# Designing a nanobody against a bacterial DNA-binding protein

The target, a bacterial DNA-binding protein: MVLTDKNNVIEALSALAEREKIPSATFFGIGFAGVATFGFYDFDDKVFIPKTYNNMELASLTGSIAWQNGKPSIHAHGTTTGADYVASGGHILDLEVGTGSIEITILRHEQKLERKIDPAIQANVLQVR

The starting nanobody, numbered sequentially along its chain: QVKLEESGGGLVQAGGSLRLSCAASGSLFRFYDMGWFRQAPGKEREFVADILLGGRLTYYADSVKGRFTIYRDNYKNTVYLQMNSLKPEDTAVYYCNAEDSSGYVSYWGQGTQVTVSS

Folding the sequences together gives this model.
């Protein structure tokens, strides 16, 4: 999958999963991000602390596609670098293509996988059967 | 913490319309998928509609397709549910939901009652 023209990567992956009825998948990508927002989870306040970067190399994108509550669940982490070659990254809240492209390789799996909140650790955990 | 407040519920005759609103506070509204769920007395909470963070992709339960429309306004940090052609079986408490794309965080409002009389 190759995305251009300010496409939202999270929405594109969700649309693909729904359209193709993908049971589960692993994906990875590289390219150039117009907007990348990472989130670090604040366990005390129970919110993500966001950091947004603009016009960055997308040095890595890694994630999985599963299902939760009847819709695609896209879990993605990534790394961006700028002109200074300093890397920043983590959990991806939002990712948009700017100028250029993001290419994503998707490995479809046959087994449907779901995510579920584990109350003991308060984290959304991929359920492997 | 993210707080969600629903409004716009009420009593309406069958065939009528209502618009629900859900305002978010202290949050990263534009980075969440926003949705609506409903719960009738003695029933489990069920999915109604969802709109993804990009604002272009929506999902609907089969029972409401063509009658309900979800949309969001990022300037107001608000998601809406336009409910048309209401039926008595749409009677429920409607809950707003905010969730990141991975489902890692999920927030719920307190609910707003919708009652559709025959």

All structures and binding outcomes here are computed, not measured.

## 1. Binder Leu53 and Gly103

The predicted interaction of the p.Leu53Phe + p.Gly103Ile variant loses strength against its parent, the starting design, which is kept. In the parent, CDR2 Leu53 rests against target Ile10 and Asp94, and the backbone of CDR3 Gly103 hydrogen-bonds to target Asn124. Both replacements add bulk, so crowding is plausible, but the variant cannot be placed reliably.

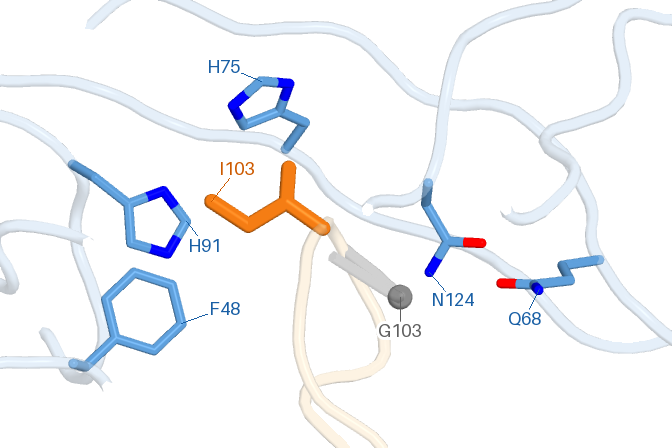
Close-up of p.Gly103Ile, with the old residue gray, the new side chain orange, and target residues including Gln68, His75 and Asn124 blue. Throughout, dashed lines are the polar contacts of just the one model drawn; the description keeps to bonds found in a majority of the models.

## 2. Binder Asp33 and Gly103

The p.Asp33Glu + p.Gly103Thr replacements reduce predicted affinity and are dropped. Asp33, in CDR1, forms a salt bridge with target Lys71. Glutamate keeps the charge but extends its reach, while threonine restricts a backbone that glycine leaves flexible. Either could be costly; the new contacts are uncertain.

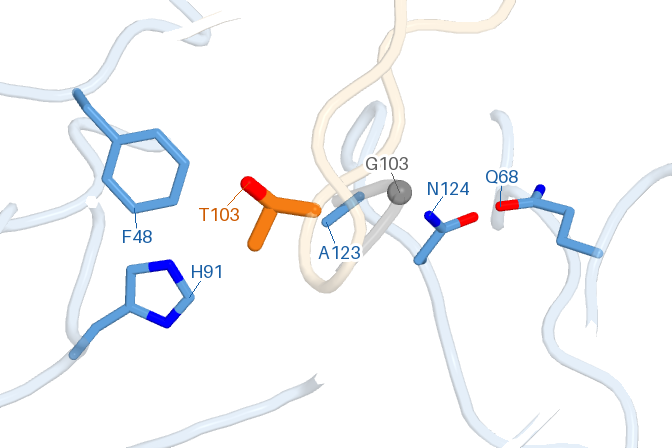
Replacement p.Gly103Thr with target Phe48, Gln68 and Asn124.

## 3. Binder Asp33 and Gly55

Relative to the parent, p.Asp33Pro + p.Gly55Ser weakens the modelled association, so the parent stays. Proline removes the charge that pairs with target Lys71, and serine may disturb CDR2 where the Gly55 backbone hydrogen-bonds to target Glu11. No dependable structure separates these possibilities.

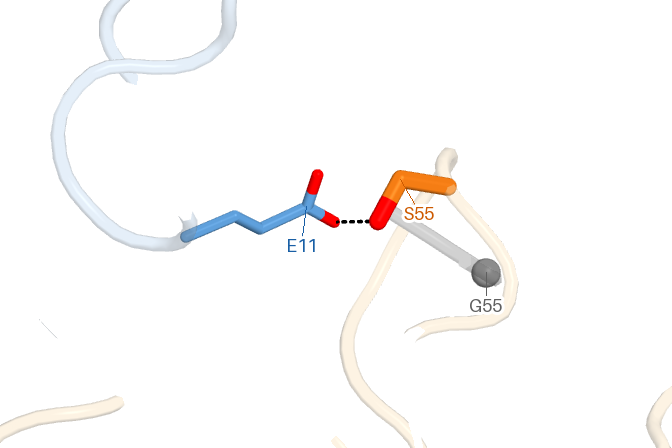
Replacement p.Gly55Ser with target Glu11.

## 4. Binder Gly55 and Ser102

The computed interaction of the p.Gly55Glu + p.Ser102Thr variant loses strength, and the parent stands. Binder Ser102 touches target His75 and makes backbone hydrogen bonds with Ser73, Ile74 and Asn124. Branched threonine might strain these, while Glu55 could repel target Glu11, though the variant's placement is unresolved.

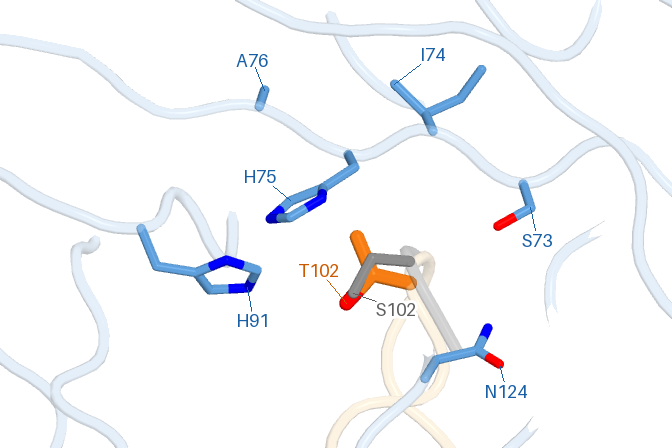
Replacement p.Ser102Thr with target Ser73, Ile74, His75 and Asn124.

## 5. Binder Asp50 and Asp100

The p.Asp50Glu + p.Asp100Ser replacements reduce expected affinity and are discarded. CDR2 Asp50 forms a salt bridge with target Lys71, and CDR3 Asp100 lies against target Phe48. A longer acid may fit the lysine poorly, or serine may lose the ring contact; the model is too uncertain to say.

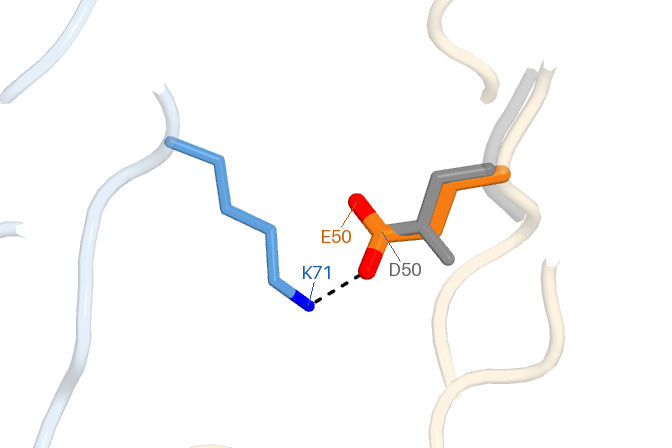
Replacement p.Asp50Glu with target Lys71.

## 6. Binder Tyr104

Relative to the parent, p.Tyr104Phe strengthens the predicted association, and this variant becomes the parent. The CDR3 ring still meets target Tyr41, Ala123 and Asn124, while exchanging contact with Phe48 for Gln122. Only a hydroxyl is removed, which suggests that this partly aromatic site prefers a nonpolar ring tip: burying a hydroxyl is costly unless it finds a partner.

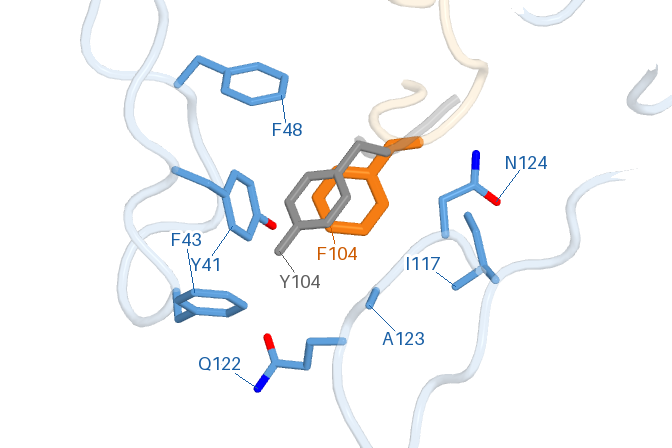
Replacement p.Tyr104Phe with target Tyr41, Phe48, Gln122, Ala123 and Asn124.

## 7. Binder Gly103 and Tyr107

The modelled interaction of the p.Gly103Asp + p.Tyr107Trp variant loses a great deal of strength, leaving the parent in place. There, Gly103 only grazes target Gln68, Ser73, Ile117 and Asn124, while CDR3 Tyr107 hydrogen-bonds to the backbone of target Lys46. An added charge or the missing hydroxyl could be responsible, but no trustworthy arrangement emerges.

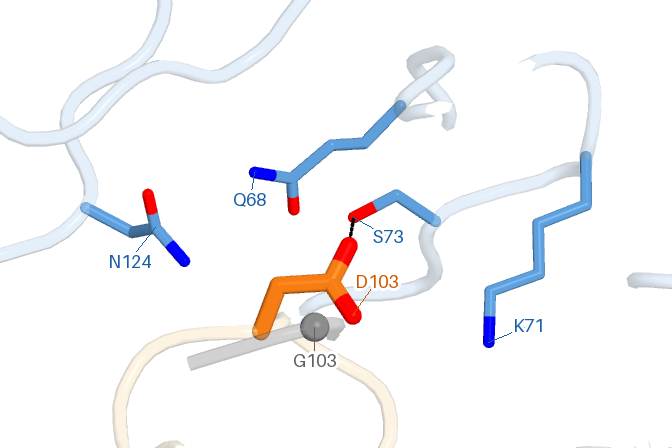
Replacement p.Gly103Asp with target Gln68, Lys71, Ser73 and Asn124.

## 8. Binder Phe31

The p.Phe31Tyr replacement is about neutral for predicted affinity and is not kept. Phe31, in CDR1, sits against target Thr37, Leu93 and Asp94. Tyrosine adds a hydrogen bond to target Thr52 and trades Asp94 for Pro50. The new bond may merely repay the cost of taking the hydroxyl out of water.

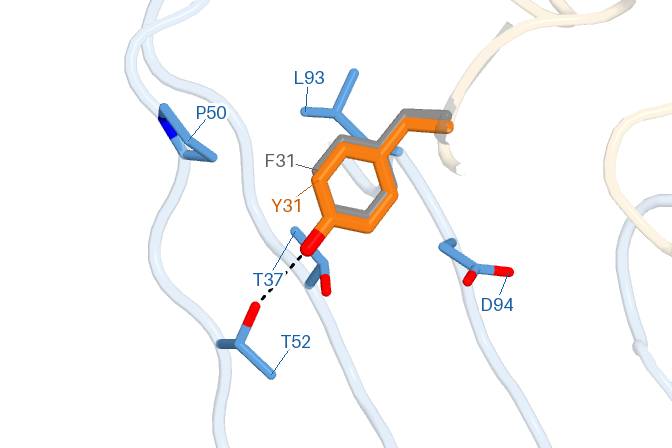
Replacement p.Phe31Tyr with target Thr37, Pro50, Thr52 and Leu93.

## 9. Binder Phe31 and Ser101

Relative to the parent, p.Phe31Ala + p.Ser101Arg greatly weakens the computed association and is dropped. Alanine removes the CDR1 ring, while arginine puts a long, charged side chain where CDR3 Ser101 hydrogen-bonds to the backbone of target Ile74. Both are plausible liabilities, although the resulting contacts cannot be established.

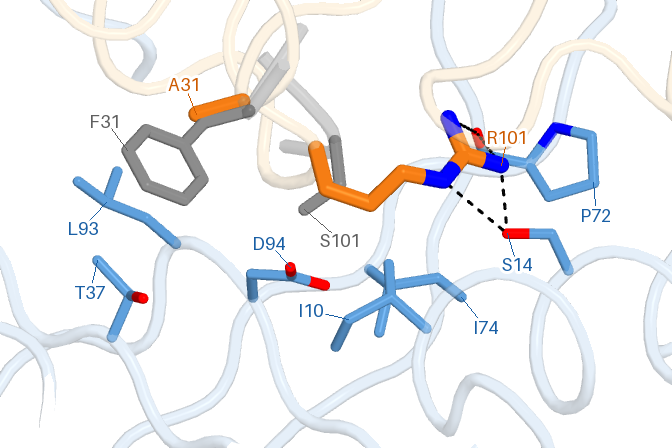
Replacements p.Phe31Ala + p.Ser101Arg with target Thr37, Pro72, Ile74 and Leu93.

## 10. Binder Leu57 and Val105

The predicted interaction of the p.Leu57Val + p.Val105Ala variant gains strength, and both replacements carry forward. Like leucine, CDR2 Val57 contacts Glu11 and Ala15 on a target helix and makes a backbone hydrogen bond to Glu11. In CDR3, Ala105 keeps target Phe48 but loses Tyr41. Both side chains shrink without finding new partners, so the contacts do not explain the gain.

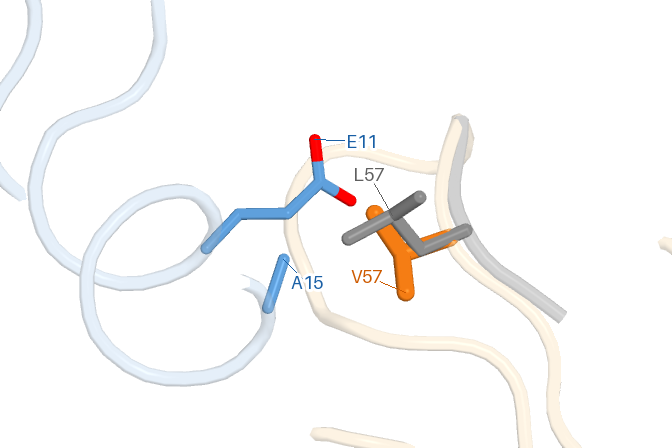
Replacement p.Leu57Val with target Glu11 and Ala15.

## 11. Binder Phe31 and Ser102

The p.Phe31Tyr + p.Ser102Phe replacements enhance predicted affinity, giving a new parent. Tyr31 adds a hydrogen bond to target Thr52. Phe102 extends serine's packing from target His75 to Ile74, His91, Arg115 and Asn124, keeping backbone bonds to Ser73 and Asn124. Binder positions 101 and 102 each lose a hydrogen bond to target Ile74, but Gly103 gains backbone bonds to target Gln68 and Asn124, and Phe104 reaches target Ile117.

Since p.Phe31Tyr alone is neutral on an earlier parent, the broad ring at 102 is the likelier source of the gain. Such rings pack well against histidine and arginine.

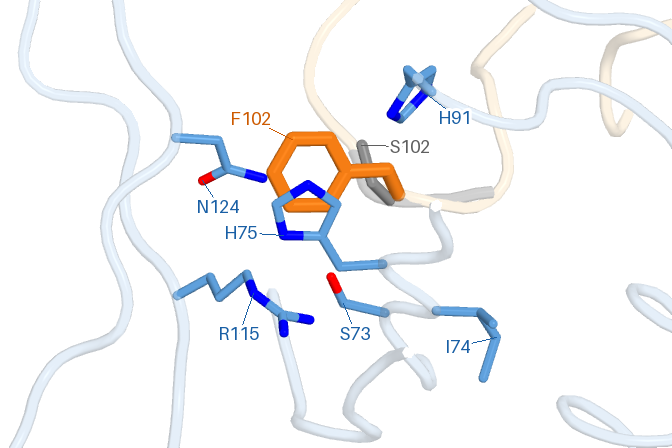
Replacement p.Ser102Phe with target Ile74, His75, His91 and Arg115.

## 12. Binder Gly55

Relative to the parent, p.Gly55Tyr sharply weakens the modelled association and is rejected. The Gly55 backbone bonds to target Glu11, and the variant has no reliable binding geometry. Because the serine and glutamate variants also lose, albeit with other replacements, this loop may need a conformation that glycine adopts most easily.

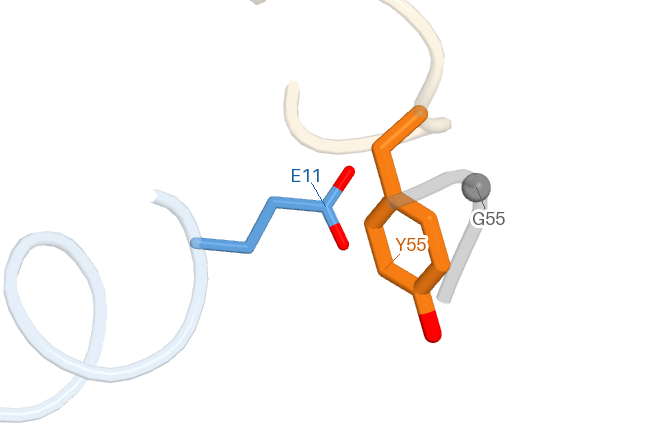
Replacement p.Gly55Tyr with target Glu11.

## 13. Binder Ser27 and Leu53

The computed interaction of the p.Ser27Tyr + p.Leu53Ile variant roughly keeps the strength of the parent, which is retained. CDR1 Ser27 has no stable partner, and tyrosine only brushes target Val47. Ile53 preserves contact with target Ile10, Glu11 and Asp94 but loses Asn8, suggesting that a similar aliphatic side chain is tolerated.

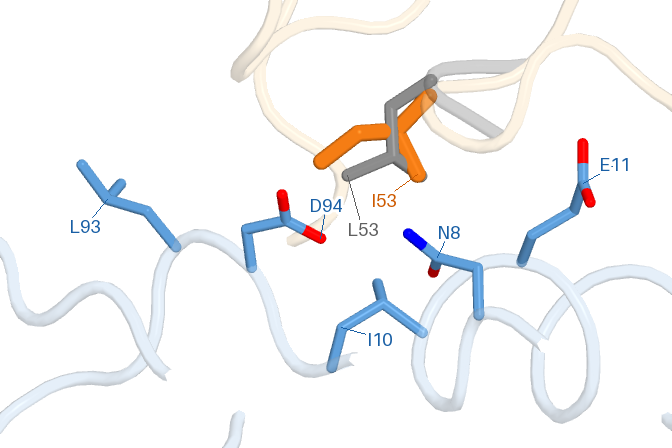
Replacement p.Leu53Ile with target Asn8, Ile10, Glu11 and Asp94.

## 14. Binder Tyr59 and Phe102

The p.Tyr59Trp + p.Phe102Leu replacements reduce expected affinity and are not adopted. CDR2 Tyr59 leans on target Glu18; tryptophan also reaches Ser14, Lys71 and Pro72. Leu102 regains a backbone bond with target Ile74 but no longer packs against Asn124. Losing the ring may outweigh these additions, or tryptophan may itself fit poorly.

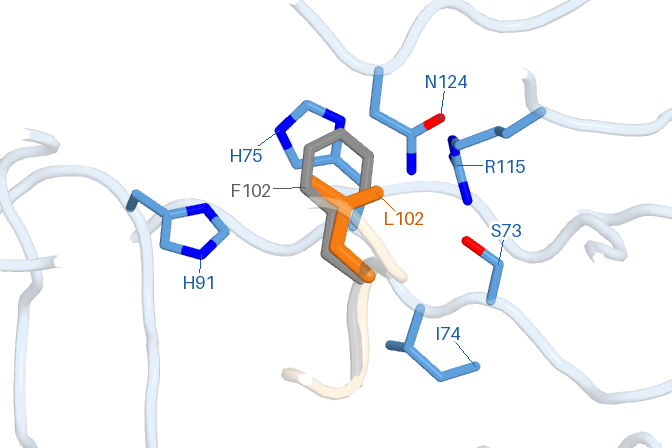
Replacement p.Phe102Leu with target Ile74, His75, His91 and Asn124.

## 15. Binder Asp100 and Phe102

Relative to the parent, p.Asp100Pro + p.Phe102Leu greatly weakens the predicted association, so the parent stays. Pro100 loses target Phe48, and Leu102 retains only packing against target His75 and His91, without its backbone bonds. Binder Phe104 also loses target Ile117 and Gln122, and Asp33 its packing against target Lys71. Leucine keeps those backbone bonds in trial 14, so proline may be distorting CDR3.

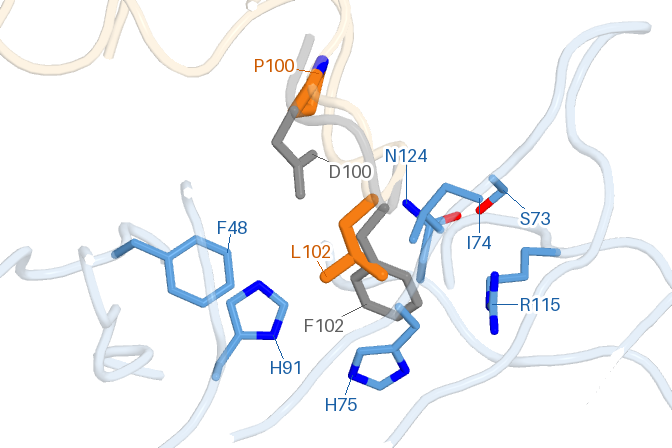
Replacements p.Asp100Pro + p.Phe102Leu with target Phe48, His75, His91 and Asn124.

## 16. Binder Leu53 and Gly103

The modelled interaction of the p.Leu53Met + p.Gly103Tyr variant loses much of its strength, and neither replacement is kept. Met53 gives up target Asn8 and Glu11. Tyr103 reaches target Tyr41, Phe48 and Ala123 but loses the backbone bond to Gln68. Binder Asp33 and Asp100 separate from target Lys71 and Phe48, respectively, although Arg30 gains a salt bridge with target Asp94. These scattered changes suggest a shifted interface.

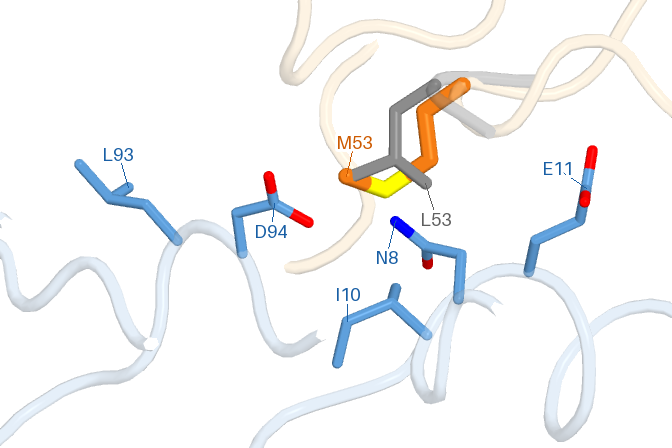
Replacement p.Leu53Met with target Asn8, Ile10, Glu11 and Asp94.

## 17. Binder Gly54 and Phe102

The p.Gly54Lys + p.Phe102Thr replacements sharply reduce computed affinity and are discarded. CDR2 Lys54 keeps the backbone bond to target Glu11 and adds a salt bridge with Asp94, while binder Arg56 pairs with target Glu96. However, Thr102 packs against only target His75, and binder Leu53 and Gly55 lose target Glu11. The new charge pairs apparently cannot offset these losses.

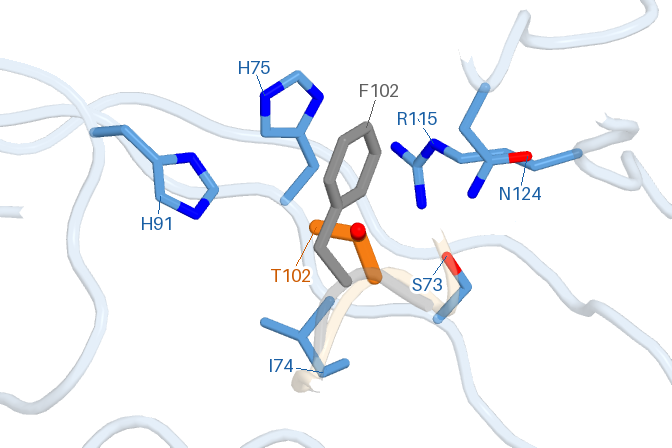
Replacement p.Phe102Thr with target His75, His91, Arg115 and Asn124.

## 18. Binder Tyr31 and Ala105

Relative to the parent, p.Tyr31Phe + p.Ala105Val leaves the predicted association essentially unaltered, and the parent remains. Phe31 keeps the ring's packing without the bond to target Thr52, and Val105 still meets target Phe48. Binder Asp100 loses target Phe48, and Tyr107 its bond to target Lys46. These contacts seem dispensable here, although opposing effects could cancel.

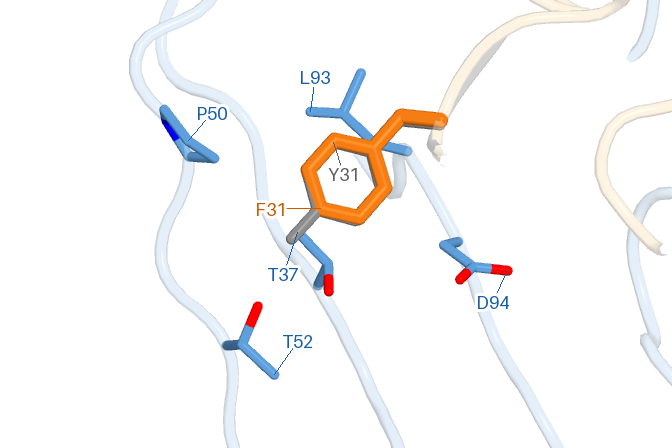
Replacement p.Tyr31Phe with target Thr37, Pro50, Thr52 and Leu93.

## The resulting design

The best design comes from trial 11 and carries p.Phe31Tyr + p.Leu57Val + p.Ser102Phe + p.Tyr104Phe + p.Val105Ala. It is predicted to bind far better than the starting nanobody, with moderate confidence in the modelled interface.

Its sequence: QVKLEESGGGLVQAGGSLRLSCAASGSLFRYYDMGWFRQAPGKEREFVADILLGGRVTYYADSVKGRFTIYRDNYKNTVYLQMNSLKPEDTAVYYCNAEDSFGFASYWGQGTQVTVSS

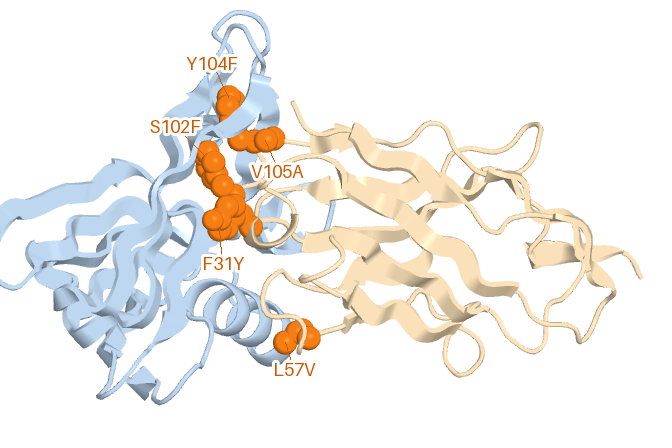
The whole final complex, with the target pale blue, the binder pale orange and side chains that differ from the start as orange spheres.

## What this target wants from a binder

The predictions favor phenylalanine at binder position 102, against target His75, His91 and Arg115, and at 104, against target Tyr41 and Ala123. Backbone hydrogen bonds hold CDR3 to target Ser73, Ile74 and Asn124, and CDR2 to target Glu11. The favored designs also keep binder Asp33 and Asp50 beside target Lys71, phenylalanine or tyrosine at 31, and leucine or isoleucine at 53. The smaller binder residues Val57 and Ala105 are favored as a pair, with their separate contributions unknown.

The predictions argue most directly against bulk at binder Gly55. Less certainly, because the changes come in pairs, they disfavor replacing binder Gly103, lengthening the acids at 33 and 50, placing proline at 33 or 100, and removing the rings at 31 or 102. They favor preserving the loops' backbone bonds and aromatic packing over adding salt bridges at their expense.